Scientist: The target is a nuclear transport factor 2 family protein from the Terrabacteria group: MVINDFVSAMQSKDHEALAACFAEECRLFDYCPSVVKRQNSFLFGRNAIEMYYHNKFMFGGFGMLDPRVVNERTVNFYADYNGTIIHALAQIENCTDGSCSLDDSLIRELVIRPA

The starting antibody Fv, with each chain numbered sequentially, is: VH: QVQLQQSGADLVRPGASVKLSCTASGFSILDQYIHWVKQRPEQGLEWIGRIVAILGRTKYAPKFQDKATLTADTSSNTAYLQLSSLTSEDTAVYYCGRGGDLSSWGQGTTLTVSS VL: DIVMTQSQKLMSTSVGDRVSITCKASQIVNNELAWYQQKPGQSPKPLIYLASTRHTGVPDRFTGSGSGTDFTLTINNVQSDDLADYFCLQSVDAPYTFGAGTKLELK

A model of the two together, with the target as the first chain:
């Protein structure tokens, strides 16, 4: 399950492995930064995601703590923003029309929200 | 305005225990790391440990593992450092600090251990 | 444990000078390094976090630089109020560790 690869890459702070979880044409919507008075991030494409997490891991003091995979599309975790801890949910939303499969897919759309 | 208000100076006998307090205002200790630091003139600054209440998690420096106990009371917004089996080596100024990088410091508590 | 080395314990300077205080880590700490100023009888005052970001209210004559293992706090146009002890801190790996400090004094 790609959700497990995503969590593993986040735990190891490996921006290259993290980007590899995504399809080349993908979207990521991160709504958590506004909770710590930063701009939310809306990213398009694998390269944008790789750079985003490179900067967060290397320069932003960011980490994923205590991840709990709920199902093949969803993980709860705590986001550490340089000592400020927020509860967060990441959800794979590869299909928006109510019909999709995640069997062998890379992530095409991920939404991360404060919980 | 962010503040950390520490308990007043204390004079205690060897072998006793003491509980130092650090009360936060302007932020909640629920979702912020609170650190404790010991300072002696010849030993410099020594990190004792940290606590964050939302995770129920503490981390200690190995040197202080059997000496110090960190707790937090979110209802009073107060963090505590308990020191046990006091000796003259525990005579020091103790600081609390917040965040991943100790971005705010309390005023310090002077502890004197004397027979 | 990561050892933080401030090789100069004492630096003499004059008002108006430029001073560089160094801190070397025994292991890579990336940019998770902070600088503090401490005057006698006071708690440490935060100056720099994440190696190069100034805390609110810190004058721009204080700059932090470096990454990895070698870090520098630079004070431009030293003022008499800047005479203090200066410490680095790494926060990448527990136990968090401080440098032994560098005292800045007048010639």

All structures, and all verdicts on binding, are computed rather than measured.

Can you assess whether heavy-chain Y33K/D101H makes a better or a worse binder?

Colleague: A far worse one, by prediction. In the parent sequence, Tyr33 rests against the target's Gly83 and Ile85 and shares a backbone hydrogen bond with Gly83, while Asp101 hydrogen-bonds to the target's Asn82. With both replaced, no reliable binding arrangement emerges.

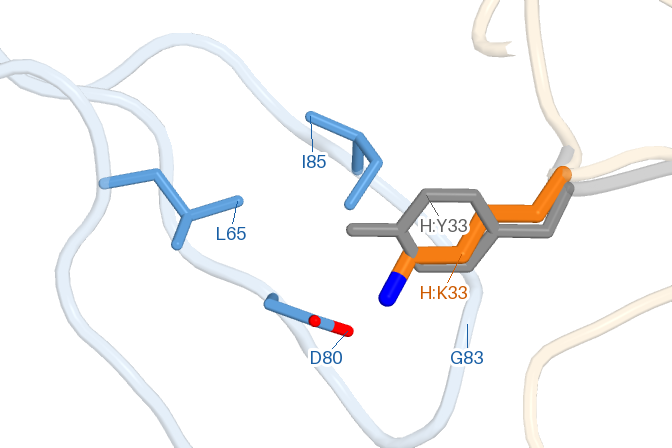
Heavy-chain Y33K, overlaid on the parent's pose near target Gly83 and Ile85, with the old side chain gray, the new one orange and target residues blue. The close-ups each come from a single predicted structure, whose polar contacts are dashed; only those that persist from model to model count as bonds in the text.

Scientist: Does heavy-chain G100N reduce affinity?

Colleague: Yes, it is predicted to. Gly100, in CDR-H3, makes a backbone hydrogen bond with the target's Asn82, and the variant cannot be placed with confidence. That close approach may need glycine's smallness or flexibility.

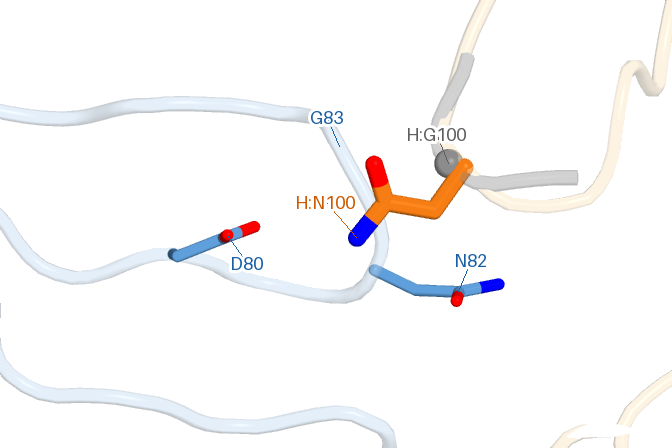
Heavy-chain G100N beside target Asp80, Asn82 and Gly83.

Scientist: Does light-chain N30S render the binder less effective?

Colleague: No, it is modelled as about equally effective. Serine loses Asn30's contact with the target's Met58, but light-chain Asn31 shifts from the target's Phe59 to Met58, perhaps compensating. The parent sequence stays.

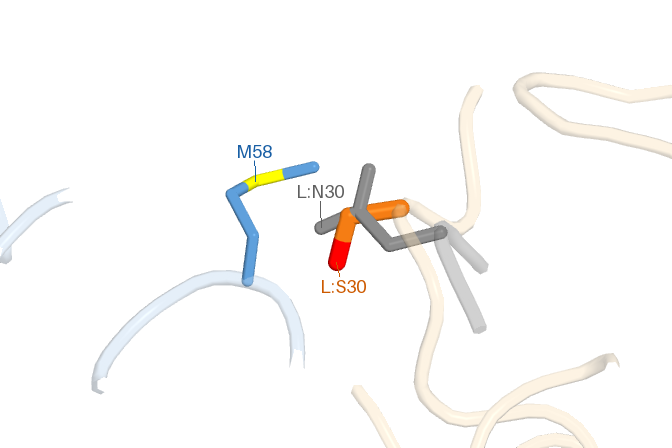
Light-chain N30S beside target Met58.

Scientist: Would it bind better or worse after heavy-chain D31E/Y33F/D101K with light-chain Y49W?

Colleague: Much worse, the prediction says, with no dependable pose. This step alters Asp31, whose backbone bonds to the target's Ile85, along with Tyr33, Asp101 and a framework tyrosine that grazes the target's Asn82. No single replacement can be blamed.

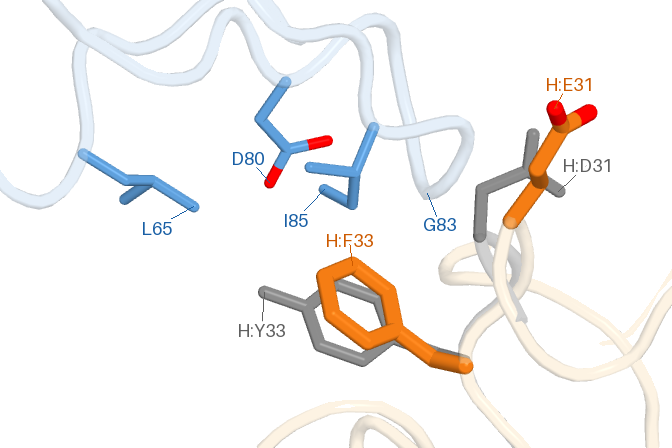
Heavy-chain Y33F and D31E, overlaid on the parent's pose near target Gly83 and Ile85.

Scientist: Does heavy-chain I29V/D31N make it a better or a worse binder?

Colleague: A better one, as computed, and this becomes the parent sequence. Position 29 has no lasting target contact either way, and Asn31 keeps the backbone bond to the target's Ile85. Removing a negative charge may help, but the contacts don't explain the gain.

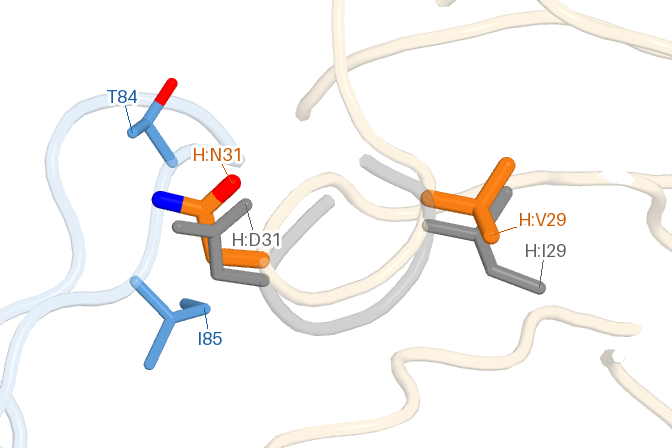
Heavy-chain D31N and I29V near target Thr84 and Ile85.

Scientist: Does heavy-chain G100D lower affinity?

Colleague: Yes, sharply, in the prediction, and the pose becomes uncertain. Neutral asparagine also fares poorly, so charge alone is an unlikely explanation. The backbone bond to the target's Asn82 may leave little room for a side chain.

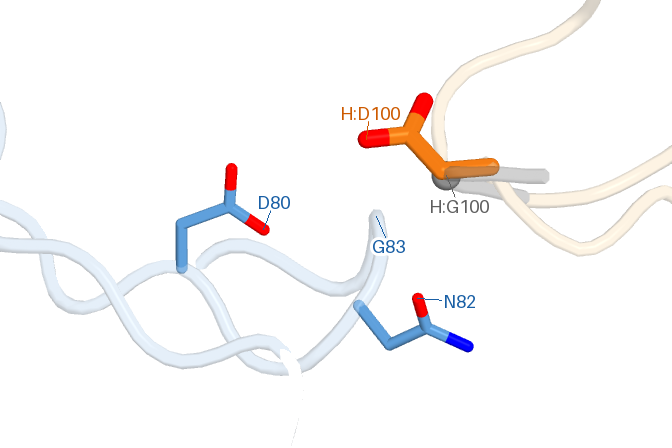
Heavy-chain G100D beside target Asp80, Asn82 and Gly83.

Scientist: Does heavy-chain Q32Y/Y33H/R57Y make it less effective?

Colleague: Yes, far less, as modelled. In the parent sequence, Gln32 touches and hydrogen-bonds to the target's Thr84, and Arg57 forms a salt bridge with the target's Asp66. Tyrosine cannot supply that charge, and the Tyr33 ring changes too. Without a credible pose, their shares are unclear.

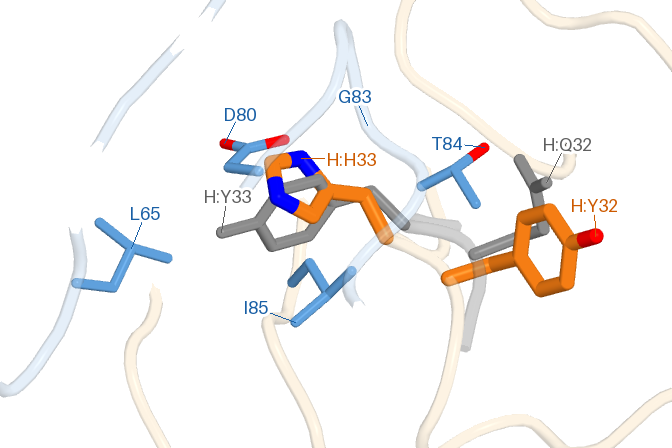
Heavy-chain Y33H and Q32Y near target Gly83, Thr84 and Ile85.

Scientist: Would binding be better or worse after heavy-chain Q32R with light-chain N31W/E32Y?

Colleague: Far worse, computationally, with no settled pose. Besides changing the partner of the target's Thr84, this replaces light-chain Asn31, which touches the target's Met58 and bonds to its backbone, and Glu32, which pairs with the target's Lys13. Three larger side chains may crowd the interface.

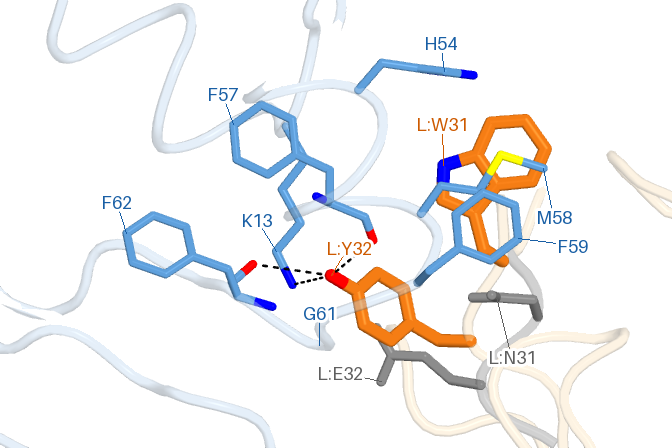
Light-chain N31W and E32Y near target Lys13, Met58 and Phe59.

Scientist: Can you judge whether heavy-chain G99I with light-chain Y49I gives a better or a worse binder?

Colleague: A worse one is predicted, and its placement is unreliable. Both original residues only brush the target's Asn82, with Gly99 also grazing Gly83. A faint contact need not mean spare room for a branched side chain.

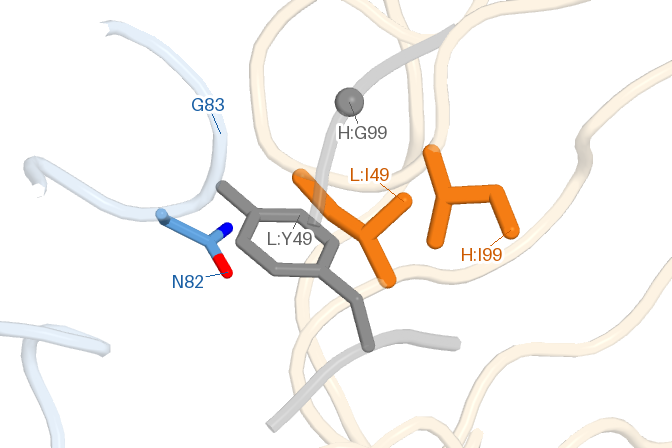
Heavy-chain G99I and light-chain Y49I near target Asn82 and Gly83.

Scientist: Does heavy-chain Y33Q reduce affinity?

Colleague: Yes, predicted affinity drops steeply, and no clear pose remains. This step isolates position 33. Glutamine could still offer the backbone bond, so the loss probably reflects the missing ring against the target's Gly83 and Ile85.

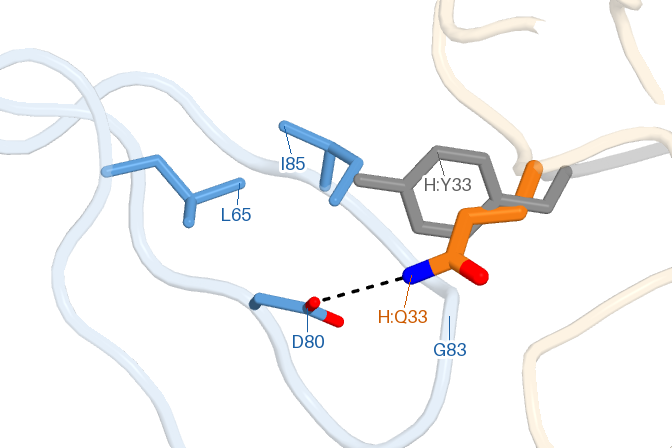
Heavy-chain Y33Q near target Asp80, Gly83 and Ile85.

Scientist: Does heavy-chain Q32V render it less effective?

Colleague: No, more effective, by prediction, so it is carried forward. Valine gives up the hydrogen bond to the target's Thr84 but still nestles against it. A compact nonpolar group may suit threonine's methyl better than a long, flexible amide does.

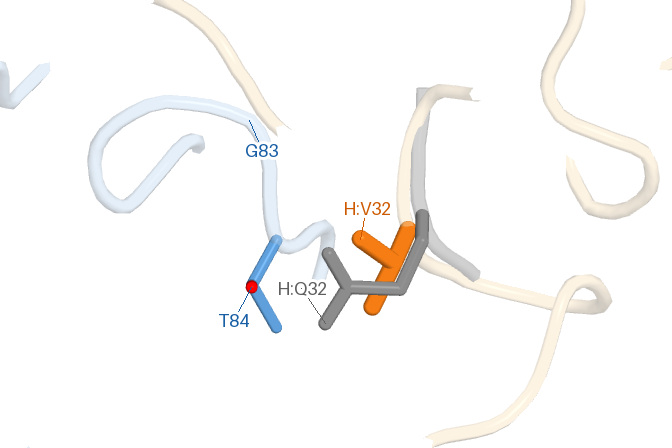
Heavy-chain Q32V beside target Gly83 and Thr84.

Scientist: Would it bind better or worse after heavy-chain G99L?

Colleague: Much worse, as modelled, with no trustworthy pose. Here the glycine is replaced alone. Together with the isoleucine variant, this suggests that bulk fits poorly beside the target's Asn82 and Gly83, or distorts CDR-H3.

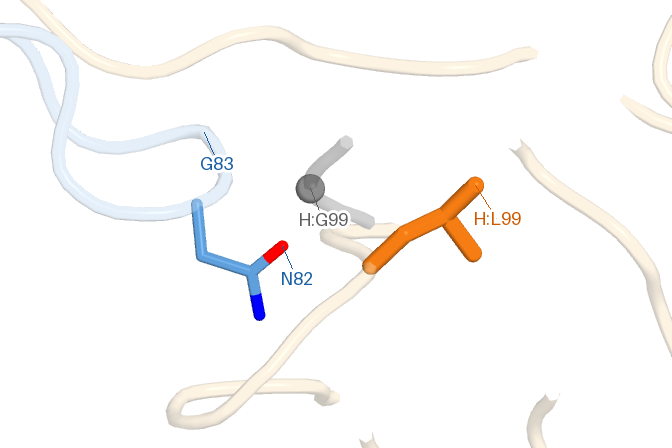
Heavy-chain G99L beside target Asn82 and Gly83.

Scientist: Does heavy-chain Y33S turn it into a better or a worse binder?

Colleague: A far worse one, as computed, again without a convincing pose. Serine has a hydroxyl but cannot cover the target's Gly83 and Ile85. Even the aromatic replacements fare badly, though only alongside other changes, so their own effect is unknown.

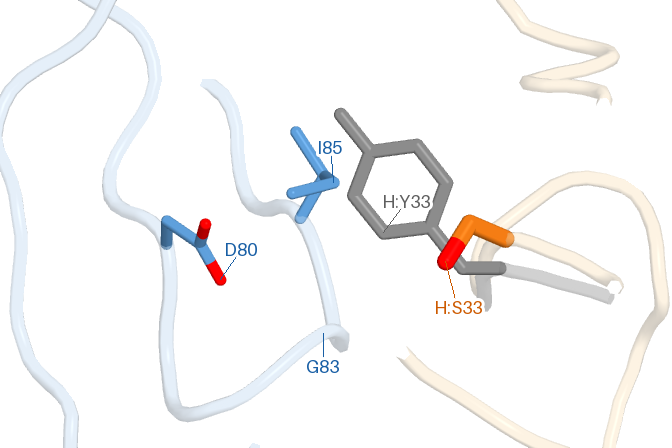
Heavy-chain Y33S, overlaid on the parent's pose near target Asp80, Gly83 and Ile85.

Scientist: Does heavy-chain L30Y with light-chain N31H/Y96L reduce affinity?

Colleague: No, it raises predicted affinity, giving a new parent sequence. Light-chain position 31 trades a hydrogen bond to the target's Met58 backbone for contact with Phe59, which a histidine ring may suit. The other two positions make no persistent contact before or after, but could act indirectly, so the credit stays with the set.

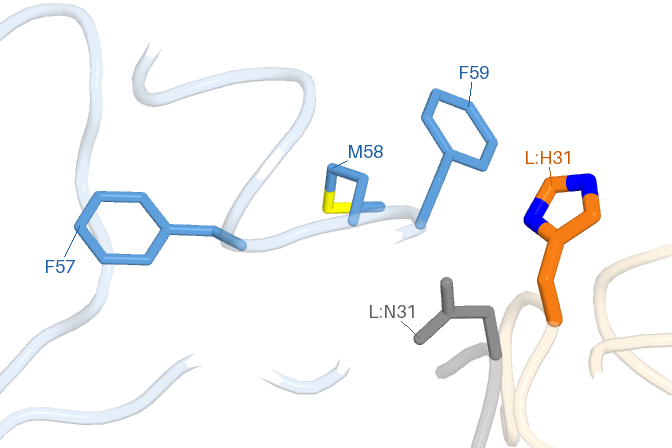
Light-chain N31H beside target Phe57, Met58 and Phe59.

Scientist: Does heavy-chain A53S with light-chain E32R/L33V/V92K make it less effective?

Colleague: No, it is expected to be more effective, and all four are kept. Light-chain Glu32 has no stable contact in this parent sequence, whereas the longer Arg32 donates a hydrogen bond to the target's Asn82. That plausibly helps, though it is not tested alone. The other three have no consistent target contact in either form.

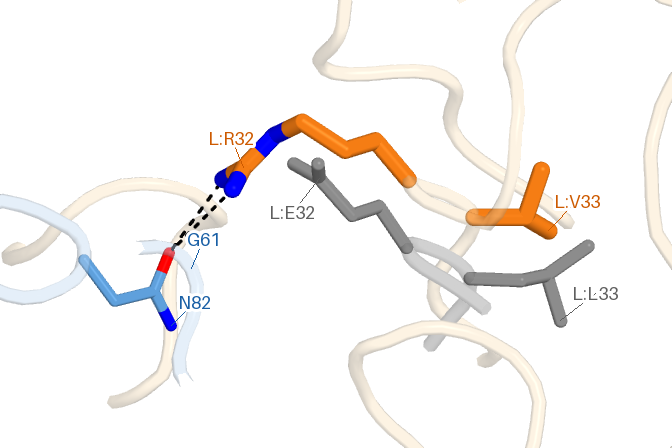
Light-chain E32R and L33V near target Gly61 and Asn82.

Scientist: Which design is best overall?

Colleague: That one, with a confidently modelled interface and far better predicted binding than the start: VH: QVQLQQSGADLVRPGASVKLSCTASGFSVYNVYIHWVKQRPEQGLEWIGRIVSILGRTKYAPKFQDKATLTADTSSNTAYLQLSSLTSEDTAVYYCGRGGDLSSWGQGTTLTVSS VL: DIVMTQSQKLMSTSVGDRVSITCKASQIVNHRVAWYQQKPGQSPKPLIYLASTRHTGVPDRFTGSGSGTDFTLTINNVQSDDLADYFCLQSKDAPLTFGAGTKLELK

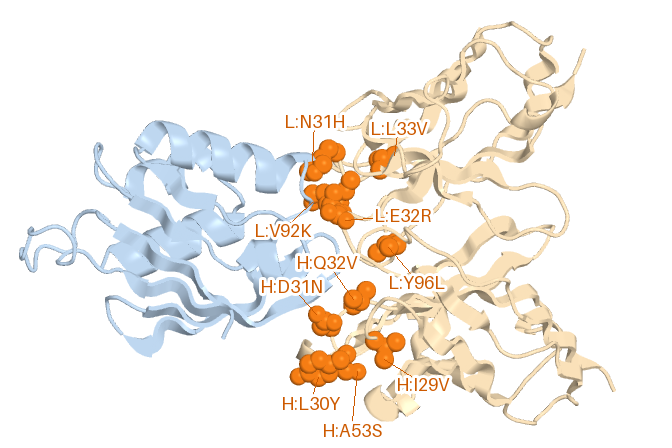
The final complex, with the target pale blue, the binder pale orange and side chains that differ from the start as orange spheres.

Scientist: What does this target want from a binder?

Colleague: The predictions favor a close fit along the target's Asn82 to Ile85. Heavy-chain Asn31, Tyr33 and Gly100 make backbone hydrogen bonds there, compact Val32 meets Thr84, and heavy-chain Asp101 and light-chain Arg32 give Asn82 polar partners. Hydrophobic heavy-chain Ile54 and Leu55 cover the target's Tyr78 and Ile85, while positive heavy-chain Arg57 pairs with its Asp66.

At the neighboring patch, light-chain His31 now touches the target's Met58 and bonds to the backbones of Phe57 and Met58, and light-chain Leu50 lies against the target's Gly60 and Gly61.

The predictions argue against replacing heavy-chain Tyr33, especially with a nonaromatic polar residue, and against adding side chains at heavy-chain Gly99 or Gly100.